The target is the bacterial acetyl-coenzyme A carboxylase carboxyl transferase subunit beta.

Target sequence: MKTLETPVKEKPKSLWNKCPACDQIIYKKDLEENFKICPKCHHYLRMNARERIEMLADKSSGGKLEFSEIDERMISEDPLGFNDPAAAATKNKTSYAAKIISEQKKSGHFDAVVCGEAELSGIKTVLAVMDFDFMGGSMGSVVGEKITRAIERSLKTKEPLIIVSSSGGARMQEGVLSLMQMAKTSAALARHHQAGILSICVLCDPTTGGVTASYATLGDILIAEPKALVAFAGPRVIEQTIRQKLPEGFQQSEFLLQHGMVDCIVERKDLKARITHFLRVFGHKS

Starting minibinder sequence: RRFKDELIRINPKMLELLVKGMMEVNGKLDDDDKEELIEMLFFLLGEYKIKFMDIENVDEDEFLDEFEDEVKTTVEDFLDRKRS

The predicted pose of the binder on its target:
């Protein structure tokens, strides 16, 4: 059968993705099989929480994912009344409750982190994966509580903890409450560390602001994706504060590795194997 | 080489001081100004974490007092700038 078969442009667009870096059109299955890395320009396309869990967790002989989600239905109910009519006077602001519902539909999750128990290479772990598709992976009260409970589950079971971060930072719609989550999660991770249980943090592009300031960089082992932005503050704020231009690549994972701020950089295809290696070195077995 | 054990213990205390500083501007700044101030305080936090790792035999109480003073100064200078 020859190339007179239907031209590619007549196929449903849901079968194709466009690489945002090089503009090439790529078959979705090819991207998925290549860990969401563009086969043409090697750009790392963003993975959502479900995709990352599928990459890391084992599958049974029947193909079922060895992942048992916890606190799945925890939601933000706007507990401090951030949906204030006076705030609507800044016009065109969507209520926080409405925004949450819209993001839930878009992401398929109730908030910006998916937590559960998983098996990685037969080793039982507690896995927490941030979901950038939910409000940019921002940390609000639900994310803070879910991360804290994941840390506490790891404490109770003695299973190692793996946190995969991808976040634009604090969820400013919750104001000071979102900032308090930084201290809460940091304190929980400090107790986890004192208990001598292994924690591994995986830093994905981007990891910024209050998330960088708290749990995402406090693991015993810090693994970063290539070229991931990991930052406390944006380059404009830094340059304005110090009144100097920043070098190229500042705050990317390679810069951080060079300065001892992360332990290693690992390609997506190798991540599960490298995490498994660390788990075994620190005495965890299937 | 600064031990990660000490940093992980002091980090939540530093974050509590940062949040305390932000609570003092509640009702005094619009949302855009709050976002700018928060980002400046995160930058300060990052600088102090590096400083903590470089100092040998640090007295944690003195270090936290110094950080708290810098948070307060940063907040006060920011508020003064916005009032002029």
């Amino acid at each position: 059968m020859k190339t007179l078969e239907t031209p590619v442009k007549e196929k449903p667009k849901s079968l194709w993705n466009k690489c945002p870096a090089c503009d090439q059109i790529i078959y979705k299955k090819d991207l998925e099989e290549n860990f969401k890395i563009c086969p043409k320009c090697h750009h790392y396309l963003r993975m959502n929480a479900r995709e990352r869990i599928e990459m890391l967790a084992d599958k049974s002989s029947g193909g079922k994912l060895e992942f048992s989600e916890i606190d799945e239905r925890m939601i933000s109910e706007d507990p401090l009344g951030f949906n204030d009519p006076a705030a609507a006077a800044t016009k065109n602001k969507t209520s926080y409750a409405a925004k949450i519902i819209s993001e839930q539909k878009k992401s398929g999750h109730f908030d910006a982190v998916v937590c559960g128990e998983a098996e990685l290479s037969g080793i039982k772990t507690v896995l927490a994966v941030m979901d950038f598709d939910f409000m940019g992976g921002s940390m609000g009260s639900v994310v803070g509580e879910k991360i804290t409970r994941a840390i506490e589950r790891s404490l109770k079971t003695k299973e190692p903890l793996i946190i995969v971060s991808s976040s634009g930072g604090a969820r400013m719609q919750e104001g000071v409450l979102s900032l308090m989550q930084m201290a809460k999660t940091s304190a929980a991770l400090a107790r986890h560390h004192q208990a001598g249980i292994l924690s591994i943090c995986v830093l994905c592009d981007p990891t910024t602001g209050g998330v960088t300031a708290s749990y995402a960089t406090l693991g015993d082992i810090l693994i970063a994706e290539p070229k991931a932005l990991v930052a406390f503050a944006g380059p404009r704020v830094i340059e304005q504060t110090i009144r100097q231009k920043l070098p190229e690549g500042f705050q990317q994972s390679e810069f951080l590795l060079q300065h001892g701020m992360v332990d290693c950089i690992v390609e997506r295809k190798d991540l599960k194997a490298r995490i498994t290696h660390f788990l075994r070195v620190f005495g965890h077995k299937s | 080489r600064r031990f990660k054990d000490e940093l992980i213990r002091i980090n939540p205390k530093m974050l509590e001081l940062l949040v305390k500083g932000m609570m003092e501007v509640n009702g005094k700044l619009d949302d855009d100004d709050k976002e700018e101030l928060i980002e400046m305080l995160f930058f300060l936090l990052g600088e102090y974490k590096i400083k903590f790792m470089d100092i040998e035999n640090v007295d944690e109480d003195e270090f936290l007092d110094e950080f708290e003073d810098e948070v307060k100064t940063t907040v006060e200078d920011f508020l003064d700038r916005k009032r002029s």

Every structure and every effect on binding described here comes from computation, not experiment.

## Variant 1: Leu15Glu + Met23Tyr

With Leu15Glu + Met23Tyr in the binder's first helix, computed binding goes down, and the starting design remains the current lead. Leu15 lies against the target's Met182, Ala183, Ala213 and Ser214. Glutamate keeps only Met182 of these and adds a hydrogen bond to target Ser186, while Tyr23 meets target Val176 as methionine does. A charge in a largely nonpolar site is the likelier cost.

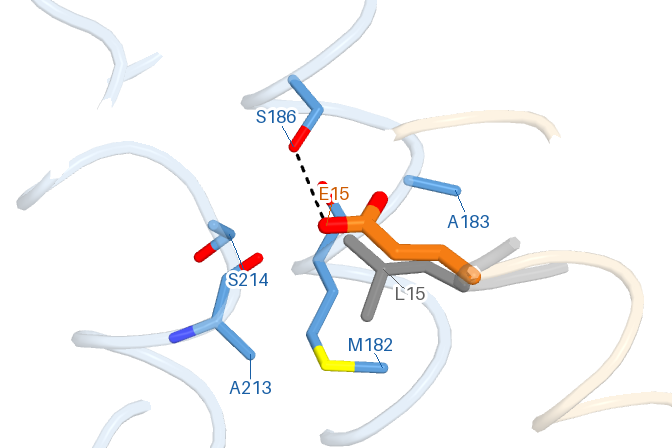
Leu15Glu, with the old side chain gray, the new one orange, and target Met182, Ala183, Ser186, Ala213 and Ser214 blue. Each close-up shows one of several predicted models, with close polar atoms joined by dashes; only those that persist from model to model count as bonds in the text.

## Variant 2: Met22Gln + Ile38Asn + Glu39Arg

Met22Gln + Ile38Asn + Glu39Arg is predicted to bind far worse and is dropped. In the current lead, Met22 on the first helix and Ile38 on the second both cover target Leu179, and Glu39 hydrogen-bonds to the backbone of target Gly234. The variant cannot be placed reliably, so lost nonpolar cover and the reversed charge are only possible causes.

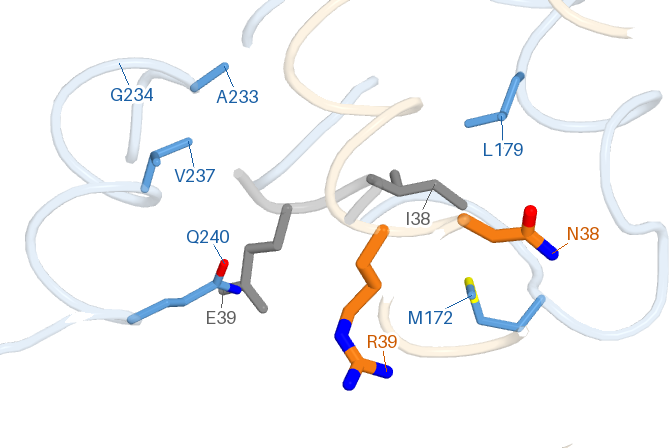
Glu39Arg and Ile38Asn, shown with target Met172, Leu179, Gly234 and Val237.

## Variant 3: Val19Gln + Met22Phe

The first-helix pair Val19Gln + Met22Phe is predicted to diminish binding and is not kept. Val19 rests on target Leu179, whereas glutamine only grazes that residue and neighboring Met180. Phe22 retains methionine's contact with Leu179, which suggests that the polar glutamine is the poorer fit.

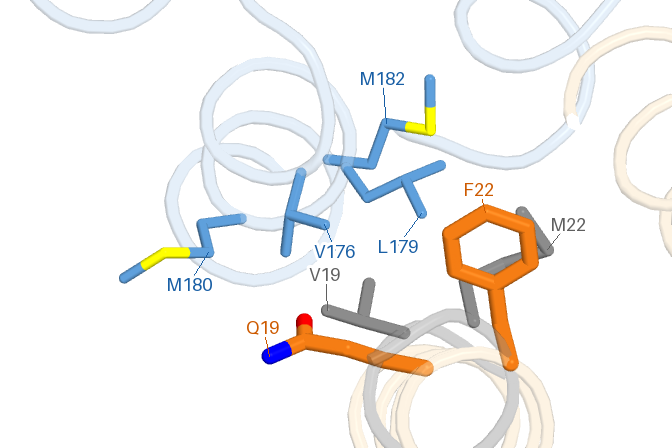
Val19Gln and Met22Phe near target Val176, Leu179, Met180 and Met182.

## Variant 4: Glu39Lys + Phe42Lys

Glu39Lys + Phe42Lys, in the second helix, is expected to be a far weaker binder, so the current lead stands. Phe42 normally sits among the target's Met182, Gly209, Gly210, Ala213 and Phe232. Lysine there would put a charge on a surface suited to a flat ring, and Lys39 cannot accept a hydrogen bond as glutamate can. Both explanations are tentative because no dependable pose emerges.

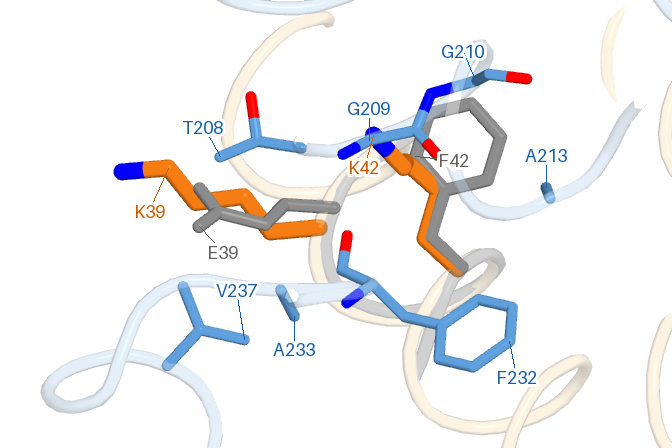
Phe42Lys and Glu39Lys laid onto the earlier design's pose, with target Gly209, Gly210, Phe232 and Val237.

## Variant 5: Asn11Thr + Pro12Ala + Phe42Val

Computed binding goes down with Asn11Thr + Pro12Ala + Phe42Val, and the set is discarded. Thr11 lacks asparagine's hydrogen bonds to target Ser186 and the Ala213 backbone, and Ala12 keeps target Ser186 but loses Ala187. Val42 still meets target Gly209 and Phe232 but falls short of Met182, Gly210 and Ala213. The space left by the ring may matter, though no substitution is tested alone.

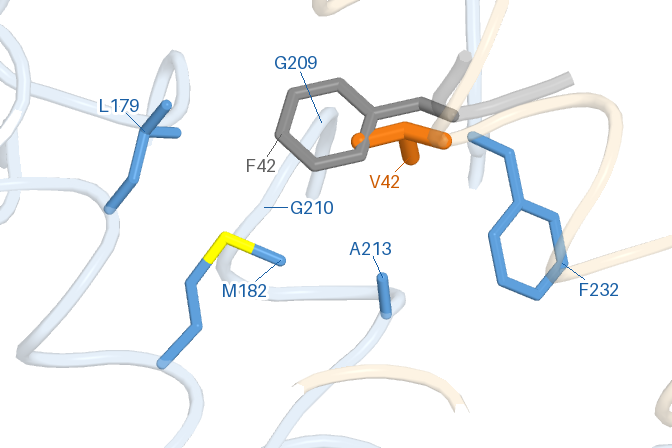
Phe42Val among target Met182, Gly209, Gly210, Ala213 and Phe232.

## Variant 6: Glu39Arg + Ile50Val

Glu39Arg + Ile50Val is predicted to bind worse and is set aside. Arg39 stays against target Val237 but gives up Ala233 and the hydrogen bond to the Gly234 backbone. Farther along the second helix, the shorter Val50 loses isoleucine's contact with target Met261. Either loss could contribute.

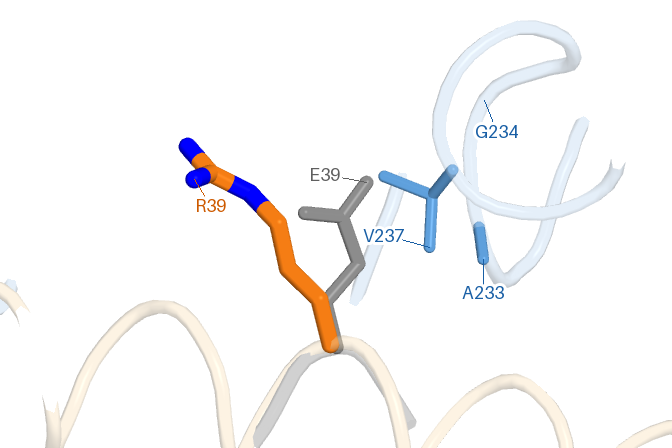
Glu39Arg beside target Ala233, Gly234 and Val237.

## Variant 7: Glu39Leu + Phe43Trp + Leu45Ile

Glu39Leu + Phe43Trp + Leu45Ile is predicted to diminish binding greatly and goes no further. In the current lead, Phe43 fits against target Ile238, Thr241 and Ile242, and Leu45 touches target Ala213. Leucine cannot supply the hydrogen bond of Glu39, and tryptophan may be too bulky, but the modelled placement is too uncertain to tell.

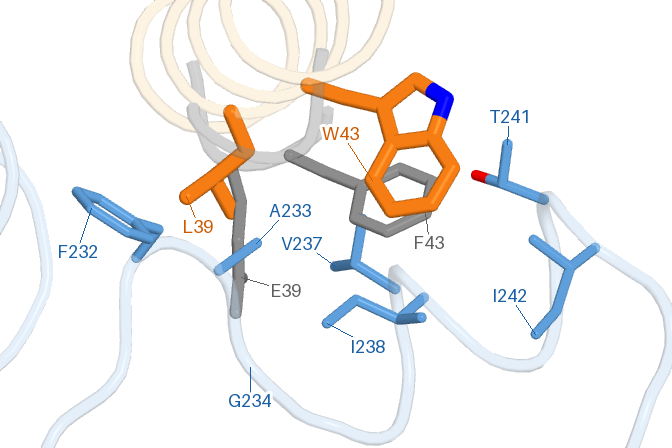
Glu39Leu and Phe43Trp, shown with target Gly234, Val237, Ile238, Thr241 and Ile242.

## Variant 8: Met40Tyr + Gly46Met

With Met40Tyr + Gly46Met, computed binding goes up, and this becomes the current lead. Both original second-helix residues only skim the target. Tyr40 now lies against target Val237 and hydrogen-bonds to Gln240, while Met46 brings a nonpolar side chain to target Phe232. Together these gains appear to outweigh the loss of binder Asn11's contacts.

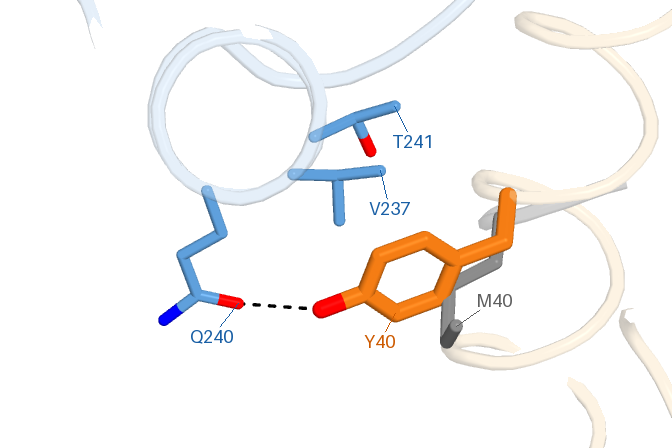
Met40Tyr beside target Val237, Gln240 and Thr241.

## Variant 9: Asp5Ala + Ile8Ala + Pro12Ala

Asp5Ala + Ile8Ala + Pro12Ala is predicted to boost binding, and all three are carried forward. Ala5 settles against target His193 and Gln194, where aspartate only brushes His193. Ala8 keeps just target Ala190 from isoleucine's broader footprint, and Ala12 preserves proline's contacts with target Ser186 and Ala187. Binder Asn11 also regains its hydrogen bonds. Small, helix-favoring side chains may let the first helix seat better.

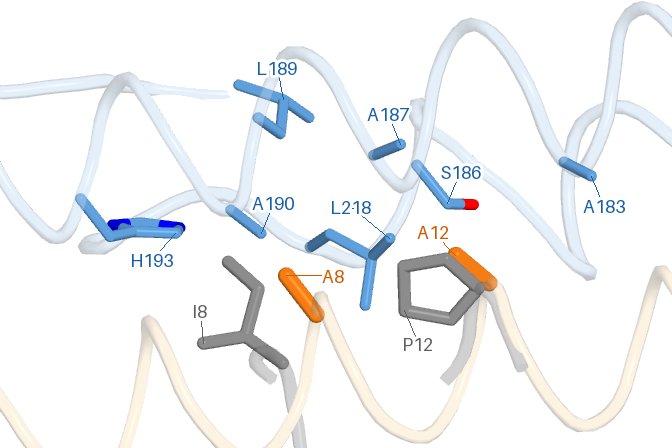
Ile8Ala and Pro12Ala along target Ser186, Ala187, Leu189, Ala190, His193 and Leu218.

## Variant 10: Asn11Thr + Lys34Arg

Asn11Thr + Lys34Arg leaves computed binding about level and is not adopted. Threonine replaces the hydrogen bonds to target Ser186 and Ala213 with glancing contact, suggesting that those bonds are dispensable here. Binder position 34, in the second helix, has no lasting target contact as either lysine or arginine.

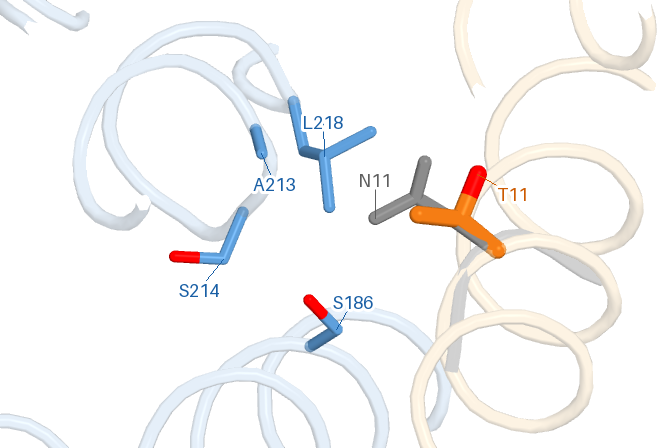
Asn11Thr near target Ser186, Ala213, Ser214 and Leu218.

## Variant 11: Lys4Met + Lys49Arg

Lys4Met + Lys49Arg is expected to be a stronger binder and takes over as the current lead. Early in the first helix, Met4 keeps target His193 and trades lysine's contacts with Gly219 and Asp220 for nonpolar Leu218. On the second helix, Lys49 hardly reaches target Thr217, but arginine hydrogen-bonds to both its side chain and backbone and leans on target Phe232. The added nonpolar contact and arginine's multiple hydrogen-bond donors may both help.

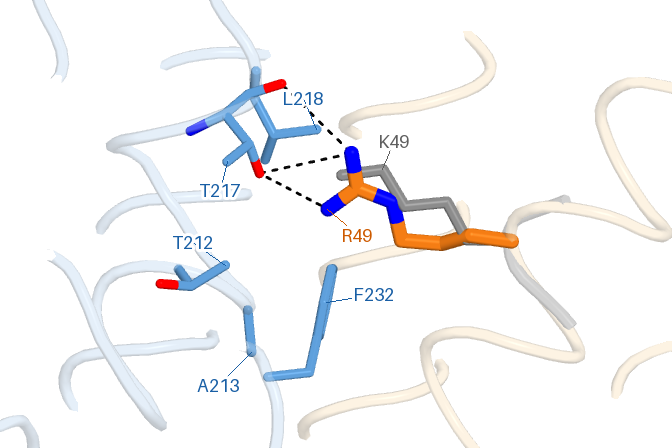
Lys49Arg beside target Thr217, Leu218 and Phe232.

## Variant 12: Met4Leu + Arg49His

Computed binding goes down sharply with Met4Leu + Arg49His, so Met4 and Arg49 stay. His49 still touches target Phe232 but loses the hydrogen bonds to Thr217, probably because it is too short. Leu4 meets target Asp220 in place of Leu218, and the salt bridge between binder Glu36 and target Arg236 disappears. Reach may matter at both substituted positions.

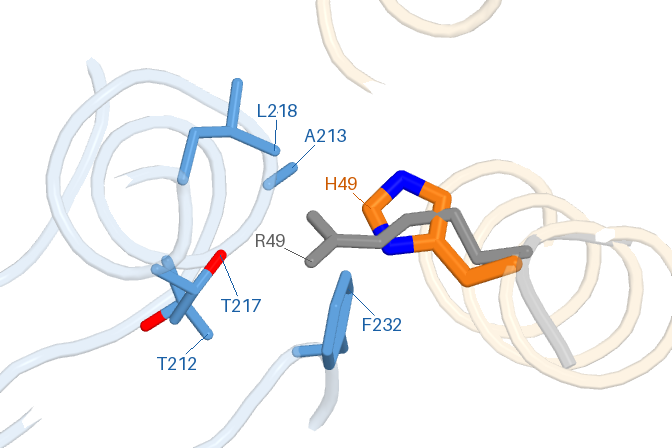
Arg49His beside target Thr217, Leu218 and Phe232.

## Variant 13: Leu15Phe + Asp31Leu + Phe42Val

Leu15Phe + Asp31Leu + Phe42Val is predicted to bind about as well as the current lead, which is retained. Val42 keeps only target Gly210 and Phe232, but Phe15 holds all of leucine's contacts and adds Gly210. Leu31, on the second helix, reaches target Met172, where aspartate has no stable partner. These additions may offset the smaller residue at position 42.

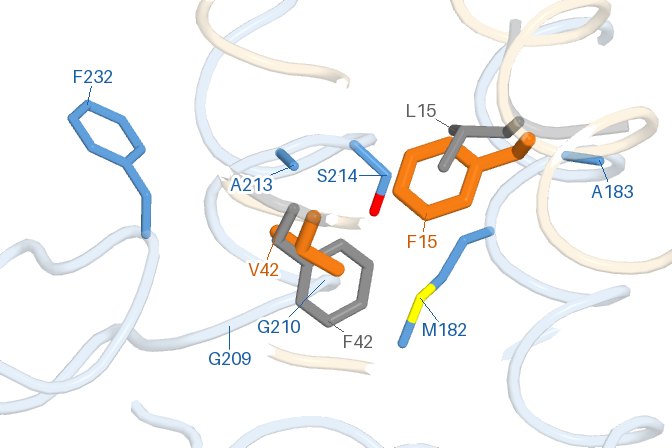
Leu15Phe and Phe42Val among target Met182, Gly210, Ala213 and Phe232.

## Variant 14: Asn11Thr + Lys34Arg

Tried again, now alongside Met4 and Arg49, Asn11Thr + Lys34Arg leaves predicted binding essentially unchanged and is not kept. Thr11 touches target Leu218 without asparagine's hydrogen bonds, and Arg34 again finds no steady partner. Those bonds seem to add little in this background too.

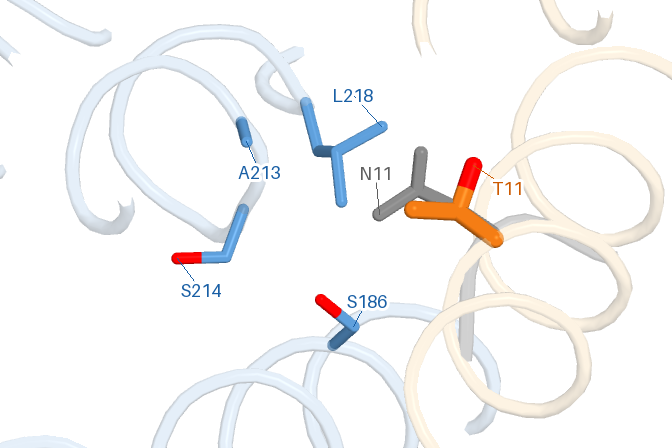
Asn11Thr, shown with target Ser186, Ala213, Ser214 and Leu218.

## Variant 15: Leu15Phe + Glu39Asp

Computed binding holds roughly steady with Leu15Phe + Glu39Asp, and the current lead stays. Phe15 contacts the same target residues as leucine. Asp39 preserves the hydrogen bond to target Gly234 and the contact with Val237, and adds Ala233, so a shorter carboxylate can apparently do the same job.

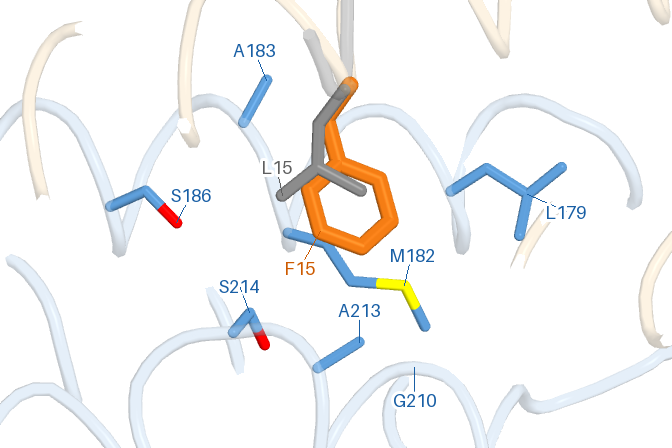
Leu15Phe among target Met182, Ala183, Ala213 and Ser214.

## The resulting design and what the target favors

Variant 11 is the best design overall and is predicted to bind far better than the start. It carries Lys4Met + Asp5Ala + Ile8Ala + Pro12Ala + Met40Tyr + Gly46Met + Lys49Arg.

Final sequence: RRFMAELARINAKMLELLVKGMMEVNGKLDDDDKEELIEYLFFLLMEYRIKFMDIENVDEDEFLDEFEDEVKTTVEDFLDRKRS

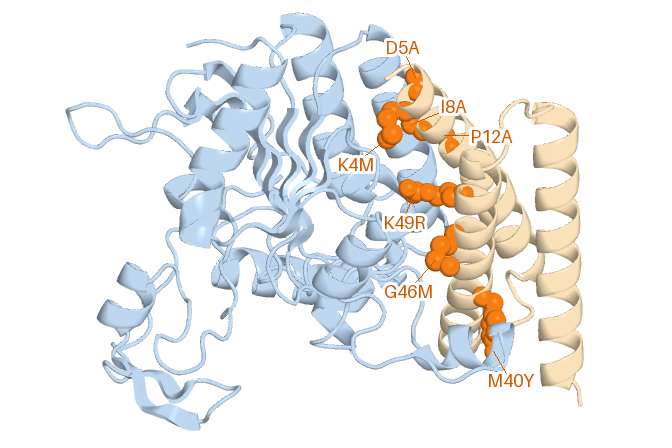
The whole final complex, with the target pale blue, the binder pale orange and side chains that differ from the start as orange spheres.

The predictions favor a nonpolar center, with binder Leu15 and Phe42 covering target Met182 and Ala213. Around it, Val19, Met22 and Ile38 cover target Leu179, and Phe43 meets target Ile238 and Ile242. Along the first helix, they favor methionine at position 4 and alanines at 5, 8 and 12, facing the target helix from Ser186 to Gln194. Along the second, they favor an acidic residue at 39 for the target's Gly234 backbone, tyrosine at 40 for its Val237 and Gln240, methionine at 46 for its Phe232, and arginine at 49 for its Thr217. Threonine at binder position 11, phenylalanine at 15 and arginine at 34 appear tolerated.

Because the substitutions come in groups, each single-position preference is an inference. On that basis, the predictions argue against charged or polar residues in the nonpolar center, basic or nonpolar residues at 39, shortening positions 4 and 49 together, and shrinking Phe42 without adding nonpolar contact elsewhere.